User: The target is a ubiquitin-like domain-containing protein from Macrostomum lignano, possibly just one domain of it. Where does my nanobody sit?

Target: MKLTILYLSKKTAIECTEDSYELLATKVAQEIGVPIAYQKLIYKGKSLHPGSLTEQGLKNNEKVMLIGSKAMDQSEADALSSIESIEKSIADLEIRLEIIREEFSDYSQGFVPTDLRHVFLRALTKRAASITSDAESCRSSLVALLGRSTSEFANRIRERRRNSLKLLDSLQAKAESLLADLLDDDEQATNSEAEDCTLD

Starting nanobody: QVQLQESGGGLVQAGGSLRLSCAASGSLFSRTIMGWYRQAPGKEREQVAGIFPGGSTFYADSVKGRFTISRDNDTVYLQMNSLKPEDTAVYYCAAYPLRGGRSYDSNYYWGQGTQVTVSS

This is the structural model for those sequences.
């Protein structure tokens, strides 16, 4: 499907190899430079929406009007940067938690030397507690991210924020379960032996 | 098989500093406890410091605050500051792979040792 996109006073020919709003929006962003979140594509006075373009009445060689800004204001850029940073932090926390779970599995299988078992458990417990603390910091940053704006950009950021909060809920539940298991094993591990080493 | 080689030992005056290094000649498992032990003449080998796979460190009370263990991939370091004559010993690097299998009689890999002598 070949379309002419009208943007300001320019015409741009775009070819979509699939009957897809999403592909059209991606190509418009690439070739015209209006980010997908800022695009409003108008065909015969109606806004196009995600899904099949032909079901919305679009035909080959037709014109579609593009409304949208190429530039993001500083407030929007800051919000985008913040949510991207938080999403990366959550991904890093998930990796850190999985590493602790693997080490606890090694401990449970008896692979840790007897003289190091109690120091090893305390190290895992401290790291798991750190994950919980860091997850709460991420949650606070997410809560602070947006005001009451109703723009399409703000709605997109709110959606990513919601998804991040769900990931944090899952992460914190796993960390709390792990902490409970670690504390239970630490209480069952003998502390009658004199300790010659301590965590730094 | 992993082989460990210590370096950086030597003679130093009390109050001085040395930095020990331990290089692995083979591939270490990602989940390996690394550490330093020492043995003075006529004494039993004692643990000095260790570092867990996740980066947590631990120290013998006699060296805490003076020694720092660190790890960079397959190399482990022991920074020894404020050295005392009682720190004189052969220092051994040790590796304990957590995934090394439960059937082994010993899970430790040991270096050959490096002499540290602190004169007063």
């Amino acid at each position: 499907m070949k379309l002419t996109i009208l943007y300001l006073s320019k015409k741009t020919a775009i070819e979509c190899t699939e009957d897809s709003y999403e592909l059209l929006a991606t190509k418009v962003a690439q070739e015209i430079g209006v980010p997908i979140a800022y695009q409003k594509l108008i065909y015969k006075g109606k806004s196009l929406h995600p899904g099949s373009l032909t079901e919305q009445g679009l035909k080959n060689n037709e014109k579609v009007m593009l409304i949208g800004s190429k530039a993001m204001d500083q407030s929007e850029a800051d919000a985008l940067s913040s949510i991207e940073s938080i999403e990366k932090s959550i991904a890093d926390l998930e990796i850190r938690l999985e590493i602790i779970r693997e080490e606890f599995s090694d401990y449970s299988q008896g692979f840790v030397p007897t003289d190091l078992r109690h120091v090893f458990l305390r190290a895992l417990t401290k790291r798991a507690a750190s994950i919980t603390s860091d997850a709460e910091s991420c949650r606070s940053s997410l809560v602070a991210l947006l005001g009451r704006s109703t723009s399409e950009f703000a709605n997109r950021i709110r959606e990513r924020r919601r998804n991040s909060l769900k990931l944090l809920d899952s992460l914190q539940a796993k960390a709390e379960s792990l902490l409970a298991d670690l504390l239970d094993d630490d209480e069952q591990a003998t502390n009658s032996e004199a300790e010659d080493c301590t965590l730094d | 098989q992993v082989q460990l080689q210590e370096s950086g030992g030597g003679l130093v005056q009390a109050g001085g500093s040395l930095r020990l290094s331990c290089a692995a000649s083979g591939s270490l498992f990602s989940r390996t406890i690394m550490g330093w032990y020492r043995q003075a003449p006529g004494k039993e080998r004692e643990q000095v410091a260790g570092i867990f796979p996740g980066g947590s460190t631990f120290y013998a009370d006699s060296v805490k605050g003076r020694f720092t263990i660190s790890r960079d991939n397959d190399t482990v370091y022991l920074q020894m500051n404020s050295l005392k004559p009682e720190d004189t010993a052969v220092y051994y690097c040790a590796a304990y792979p957590l995934r090394g299998g439960r059937s082994y009689d010993s899970n430790y890999y040991w270096g050959q040792g490096t002499q540290v002598t602190v004169s007063s």

Expert: It covers two target helices, the connecting loop around Phe111 and Pro113, and the tail from Asp196 to Asp200, whose backbone pairs with the nanobody's. Numbering runs sequentially along each chain, without an antibody scheme. All structures and outcomes here are computed predictions, with nothing measured.

User: What do the nanobody edits P53H, Y96E and R102Y do?

Expert: Predicted affinity falls sharply. Originally, binder Pro53 grazes target Glu103, Arg102 rests on target Phe111, and Tyr96 hydrogen-bonds to that residue's backbone. The variant has no reliable pose, but glutamate may suit this nonpolar loop poorly.

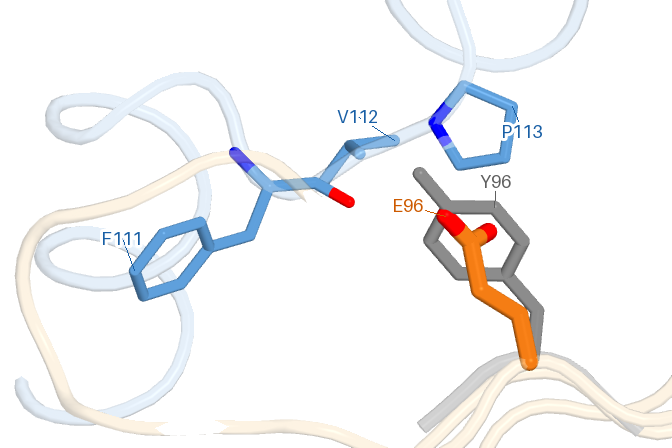
Y96E overlaid on the earlier pose near target Phe111 and Pro113, with the old side chain gray, the new orange and the target blue. Here and below, any dashes link polar atoms that lie close in one sampled model; the text counts only contacts that most of the models share.

User: What about I33L, F58V and Y96F?

Expert: This variant ranks far lower. Binder Ile33 and Tyr96 normally meet target Pro113, while Phe58 covers target Leu116, Val119 and Cys197. Valine may be too short to span that patch, though the new contacts are uncertain.

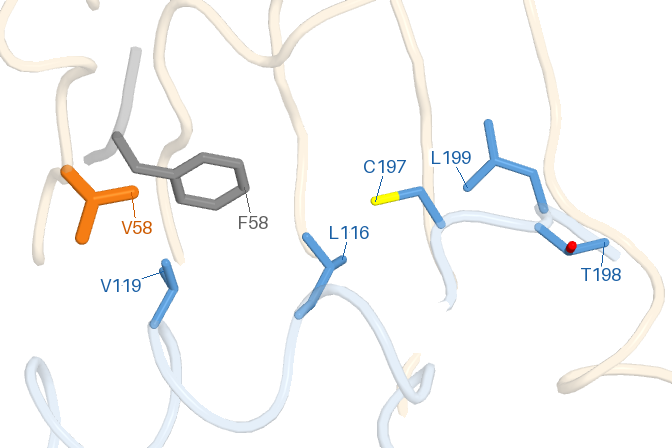
F58V beside target Leu116, Val119 and Cys197.

User: And I33R, F52I and Y108F?

Expert: Predicted affinity drops steeply, leaving no trustworthy pose. At the start, binder Phe52 lies against target Val119, Phe120 and Ala123, and both Ile33 and Tyr108 touch target Pro113. Burying arginine's charge in such greasy surroundings could be costly.

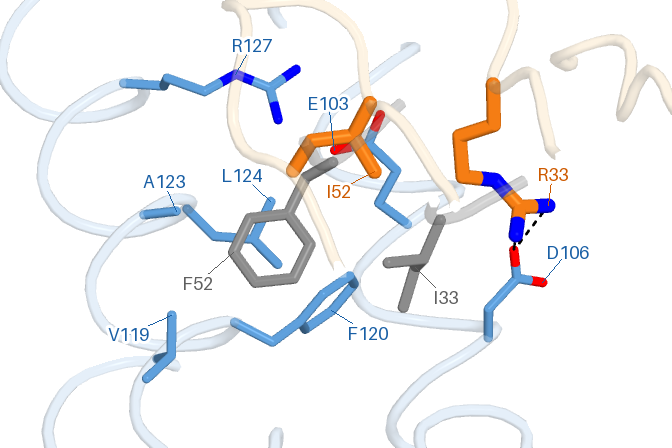
F52I and I33R near target Asp106, Val119 and Phe120.

User: How do R31H, P53Y and G54D fare?

Expert: They rank lower, with the placement unresolved. Histidine probably weakens binder Arg31's salt bridges to target Glu102 and Asp106, and the other edits add bulk or negative charge near target Glu103.

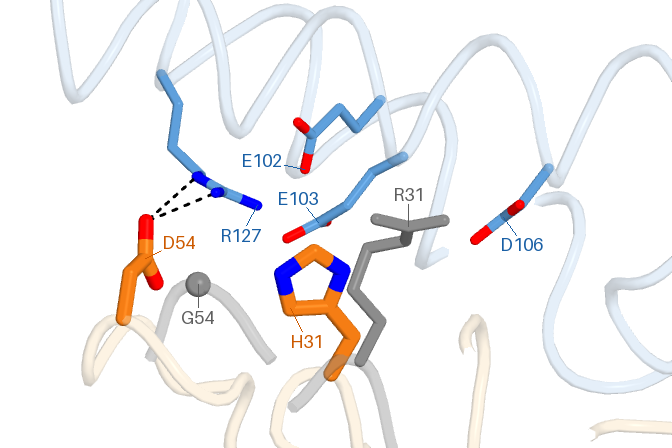
R31H and G54D with target Glu102, Glu103, Asp106 and Arg127.

User: What happens with S56L, T57S and Y108L?

Expert: There is a large fall in predicted affinity. Beforehand, binder Ser56 skims the target, Thr57 pairs backbones with target Asp200, and Tyr108 leans on target Pro113. Without a dependable new pose, the cause is unclear.

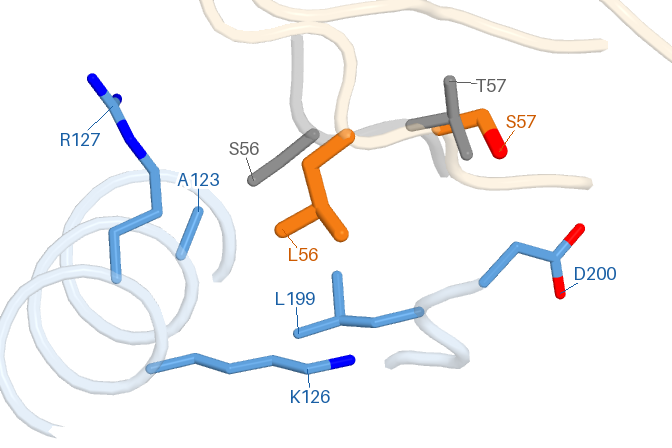
S56L and T57S near target Ala123, Leu199 and Asp200.

User: And F52W, L98H and Y108H?

Expert: The variant ranks much lower and cannot be placed reliably. Tryptophan may crowd the target helix around Phe120. Histidines may also poorly replace binder Leu98 against target Val112, and Tyr108 against target Pro113.

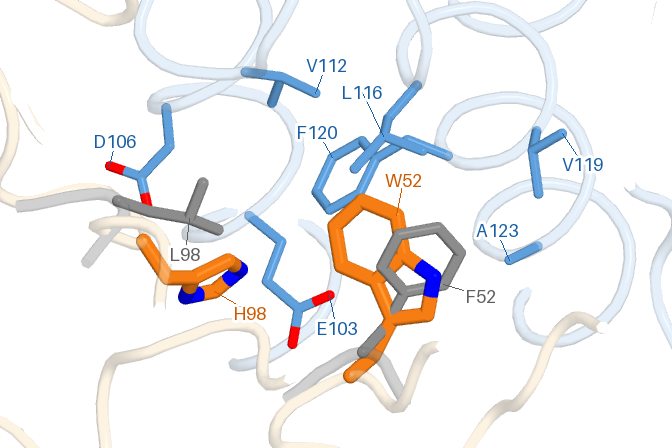
F52W and L98H overlaid on the earlier pose, near target Asp106, Val112 and Phe120.

User: What about R31H, F52M and Y59L?

Expert: Expected affinity falls a long way. The edits put at risk binder Arg31's salt bridges, Phe52's helix packing and Tyr59's contact with target Asp200. No clear pose emerges to show which matters.

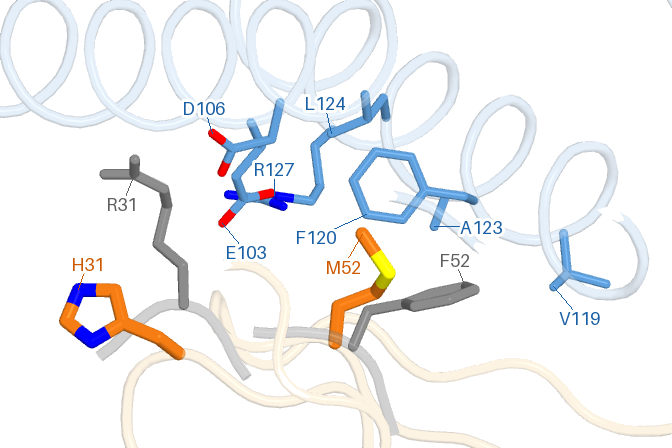
F52M and R31H beside target Asp106, Val119 and Phe120.

User: How about Y96F, R102G and S103G?

Expert: That ranks lower, with uncertain geometry. Binder Tyr96's hydroxyl and Arg102's side chain, both contacting target Phe111, disappear. Binder Ser103 has no stable contact to lose, but two glycines might loosen CDR3.

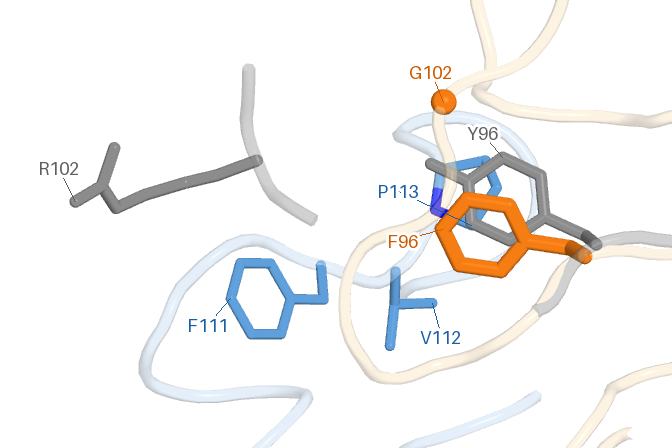
Y96F and R102G at target Phe111, Val112 and Pro113.

User: And I33L, G54N, Y96F and R102K?

Expert: Predicted affinity falls, so the starting nanobody remains the working design. Binder Gly54 brushes target Glu103 and Arg127, while the other three original residues touch the target loop. The new contacts are too uncertain to explain the loss.

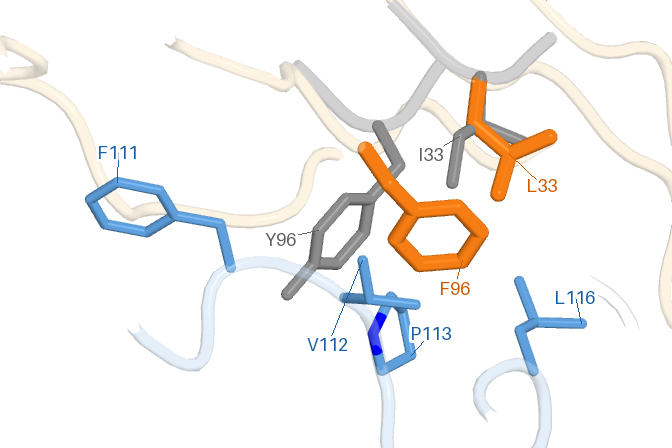
Y96F and I33L near target Phe111, Pro113 and Leu116.

User: What do F52L, T57Y and R99P do?

Expert: Predicted affinity rises, and all three enter the working design. Binder Leu52 keeps target Phe120 from phenylalanine's broader footprint, and Tyr57 retains the backbone bond to target Asp200. Where binder Arg99 only grazes target Asp106, Pro99 rests against target Phe111, perhaps also stiffening CDR3. Binder Tyr37 gains a hydrogen bond to target Asp115. No single edit can take the credit.

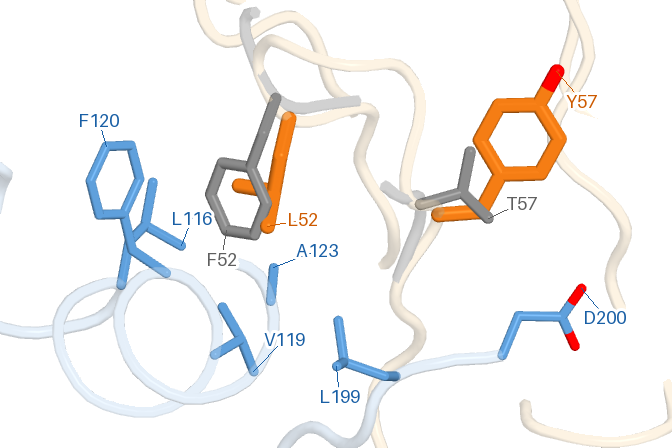
F52L and T57Y with target Phe120, Leu199 and Asp200.

User: What about F58Y, L98R, D105E and Y108R?

Expert: This ranks higher and becomes the working design. Binder Tyr58 keeps phenylalanine's contacts. Binder Arg98 trades nonpolar packing for a salt bridge to target Asp106, while Arg31 switches from that residue to target Glu103. Target Pro113 loses binder position 108 but gains Glu105, despite the like charge of target Asp115 nearby. Target Phe111's backbone now bonds to binder Tyr104 instead of Tyr96. The gains apparently outweigh the losses.

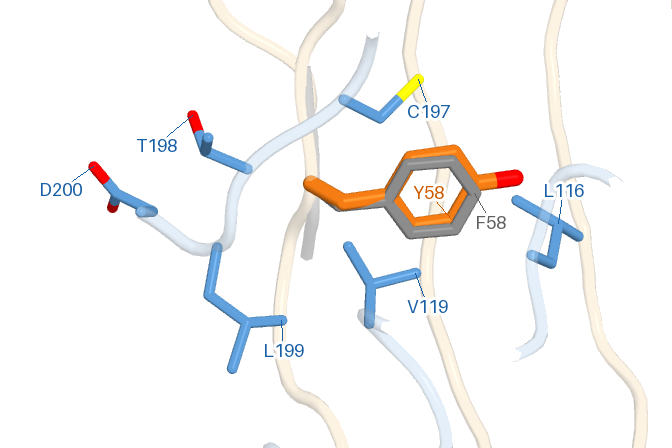
F58Y against target Leu116, Val119, Cys197 and Leu199.

User: And I33L, G54N and Y58R?

Expert: Modelled affinity falls heavily, and no pose is convincing. In the working design, binder Ile33 touches target Leu116 and Phe120, Gly54 skirts target Arg127, and Tyr58 covers the hydrophobic patch between helix and tail. Arginine plausibly suits that patch badly.

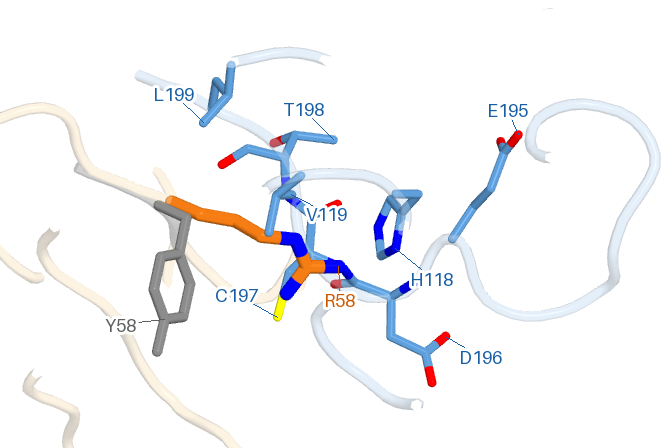
Y58R overlaid on the earlier pose, near target Val119, Cys197 and Leu199.

User: How do S56L, Y59R and G101V fare?

Expert: They rank far lower. Binder Ser56 and Gly101 lightly touch target Ala123 and Phe111 respectively, and Tyr59 pairs backbones with target Thr198. Added bulk or disturbed pairing could be responsible, but the new arrangement is unresolved.

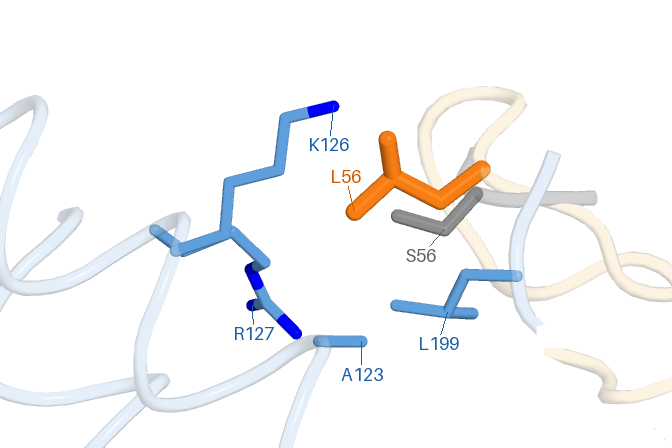
S56L overlaid on the earlier pose, beside target Ala123, Arg127 and Leu199.

User: What happens with Y96F, R98L and R108Y?

Expert: Predicted affinity rises, making this the working design. Binder Phe96 keeps target Pro113 and adds Leu116. Restored binder Leu98 gives up the salt bridge to nestle against target Asp106, Phe111 and Phe120. Restored binder Tyr108, unlike the disengaged arginine, touches target Phe111 and Pro113 and hydrogen-bonds to Phe111's backbone. Y96F also appears in lower-ranking variants, so its value may depend on its neighbors.

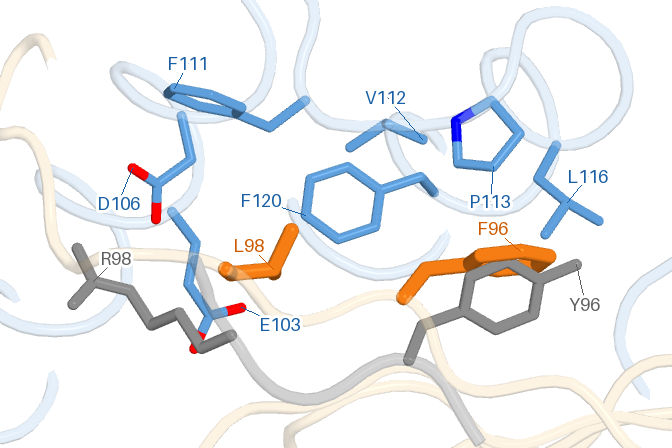
R98L and Y96F among target Asp106, Phe111, Pro113, Leu116 and Phe120.

User: And S56N, L98G and G100Y?

Expert: The variant ranks lower. Binder Asn56 meets target Ala123 more fully than serine, but Gly98 loses nearly all of leucine's packing, and Tyr100 lacks glycine's backbone bond to target Asp106. Binder Arg31 regains its salt bridge there, seemingly too little compensation.

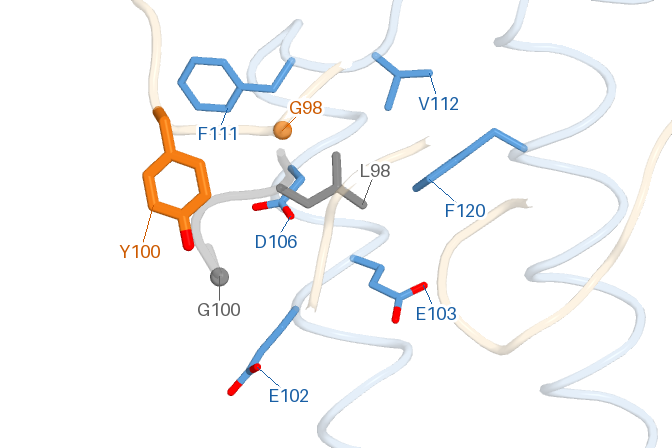
L98G and G100Y near target Asp106, Phe111 and Phe120.

User: What about I33F, G54S, Y57N and Y59D?

Expert: Predicted affinity falls greatly, with no credible pose. Phenylalanine may overfill binder Ile33's place against target Val112 and Phe120. Binder Tyr57 and Tyr59 pair with the tail, where a new aspartate could repel target Asp200.

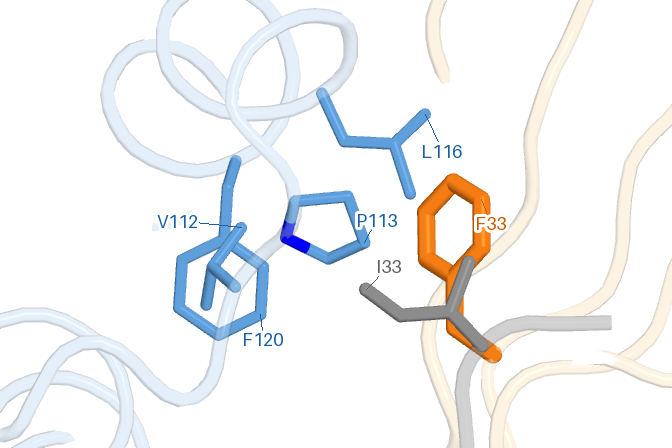
I33F beside target Val112, Leu116 and Phe120.

User: And G54Y, Y58Q and F96W?

Expert: This ranks lower, and the pose moves. Binder Tyr54 gains packing against target Glu103 and Arg127. Binder Gln58 bonds to target Asp115's backbone but loses tyrosine's contacts with target Cys197 and Leu199, while Trp96 loses target Leu116. Reduced hydrophobic coverage may explain the fall.

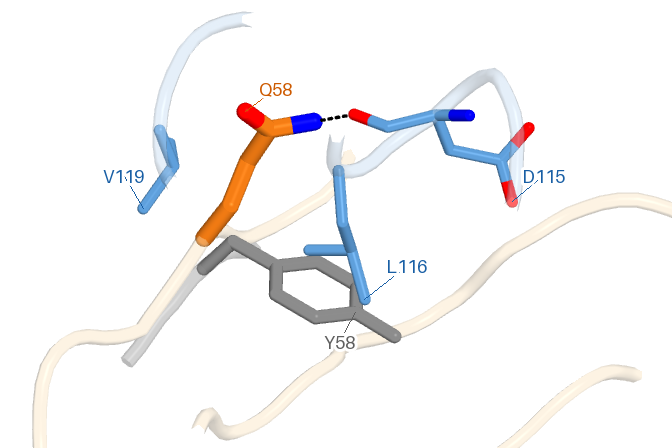
Y58Q near target Asp115, Leu116 and Val119, with the old binder overlaid on the new pose.

User: Which design ranks highest overall?

Expert: The working design carrying F52L, T57Y, F58Y, Y96F, R99P and D105E ranks far above the start, with a confidently predicted interface.

Its sequence: QVQLQESGGGLVQAGGSLRLSCAASGSLFSRTIMGWYRQAPGKEREQVAGILPGGSYYYADSVKGRFTISRDNDTVYLQMNSLKPEDTAVYYCAAFPLPGGRSYESNYYWGQGTQVTVSS

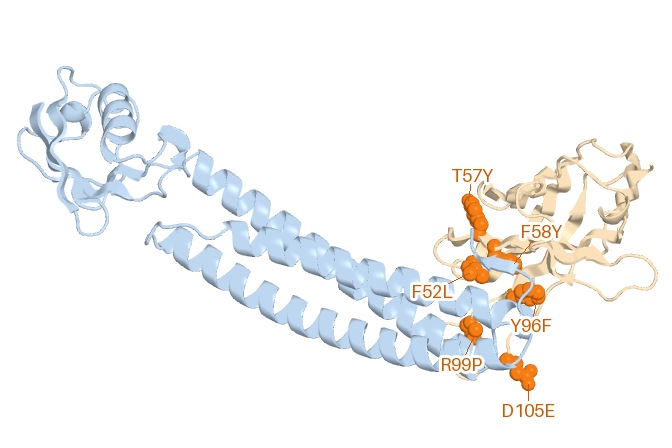
The final complex, with the target pale blue, the binder pale orange and side chains that differ from the start as orange spheres.

User: What does this target want from a binder?

Expert: The predictions favor fitted nonpolar side chains at binder Ile33, Leu52, Phe96, Leu98 and Pro99, covering the target from Phe111 to Phe120. They favor an aromatic ring at binder position 58 bridging helix and tail, Tyr108 bonding to the target loop, and positive Arg31 facing target Glu102. Binder positions 57, 59 and 61 hold the tail through backbone bonds, and Gly100's backbone reaches target Asp106.

They disfavor charge at binder positions 33, 59 and 96, losing the ring at 58, and glycine at 98. Every variant replacing binder Arg31, Ile33, Pro53, Gly54, Ser56 or Tyr59 ranks lower. Because the edits always come in groups, each of these preferences remains an inference.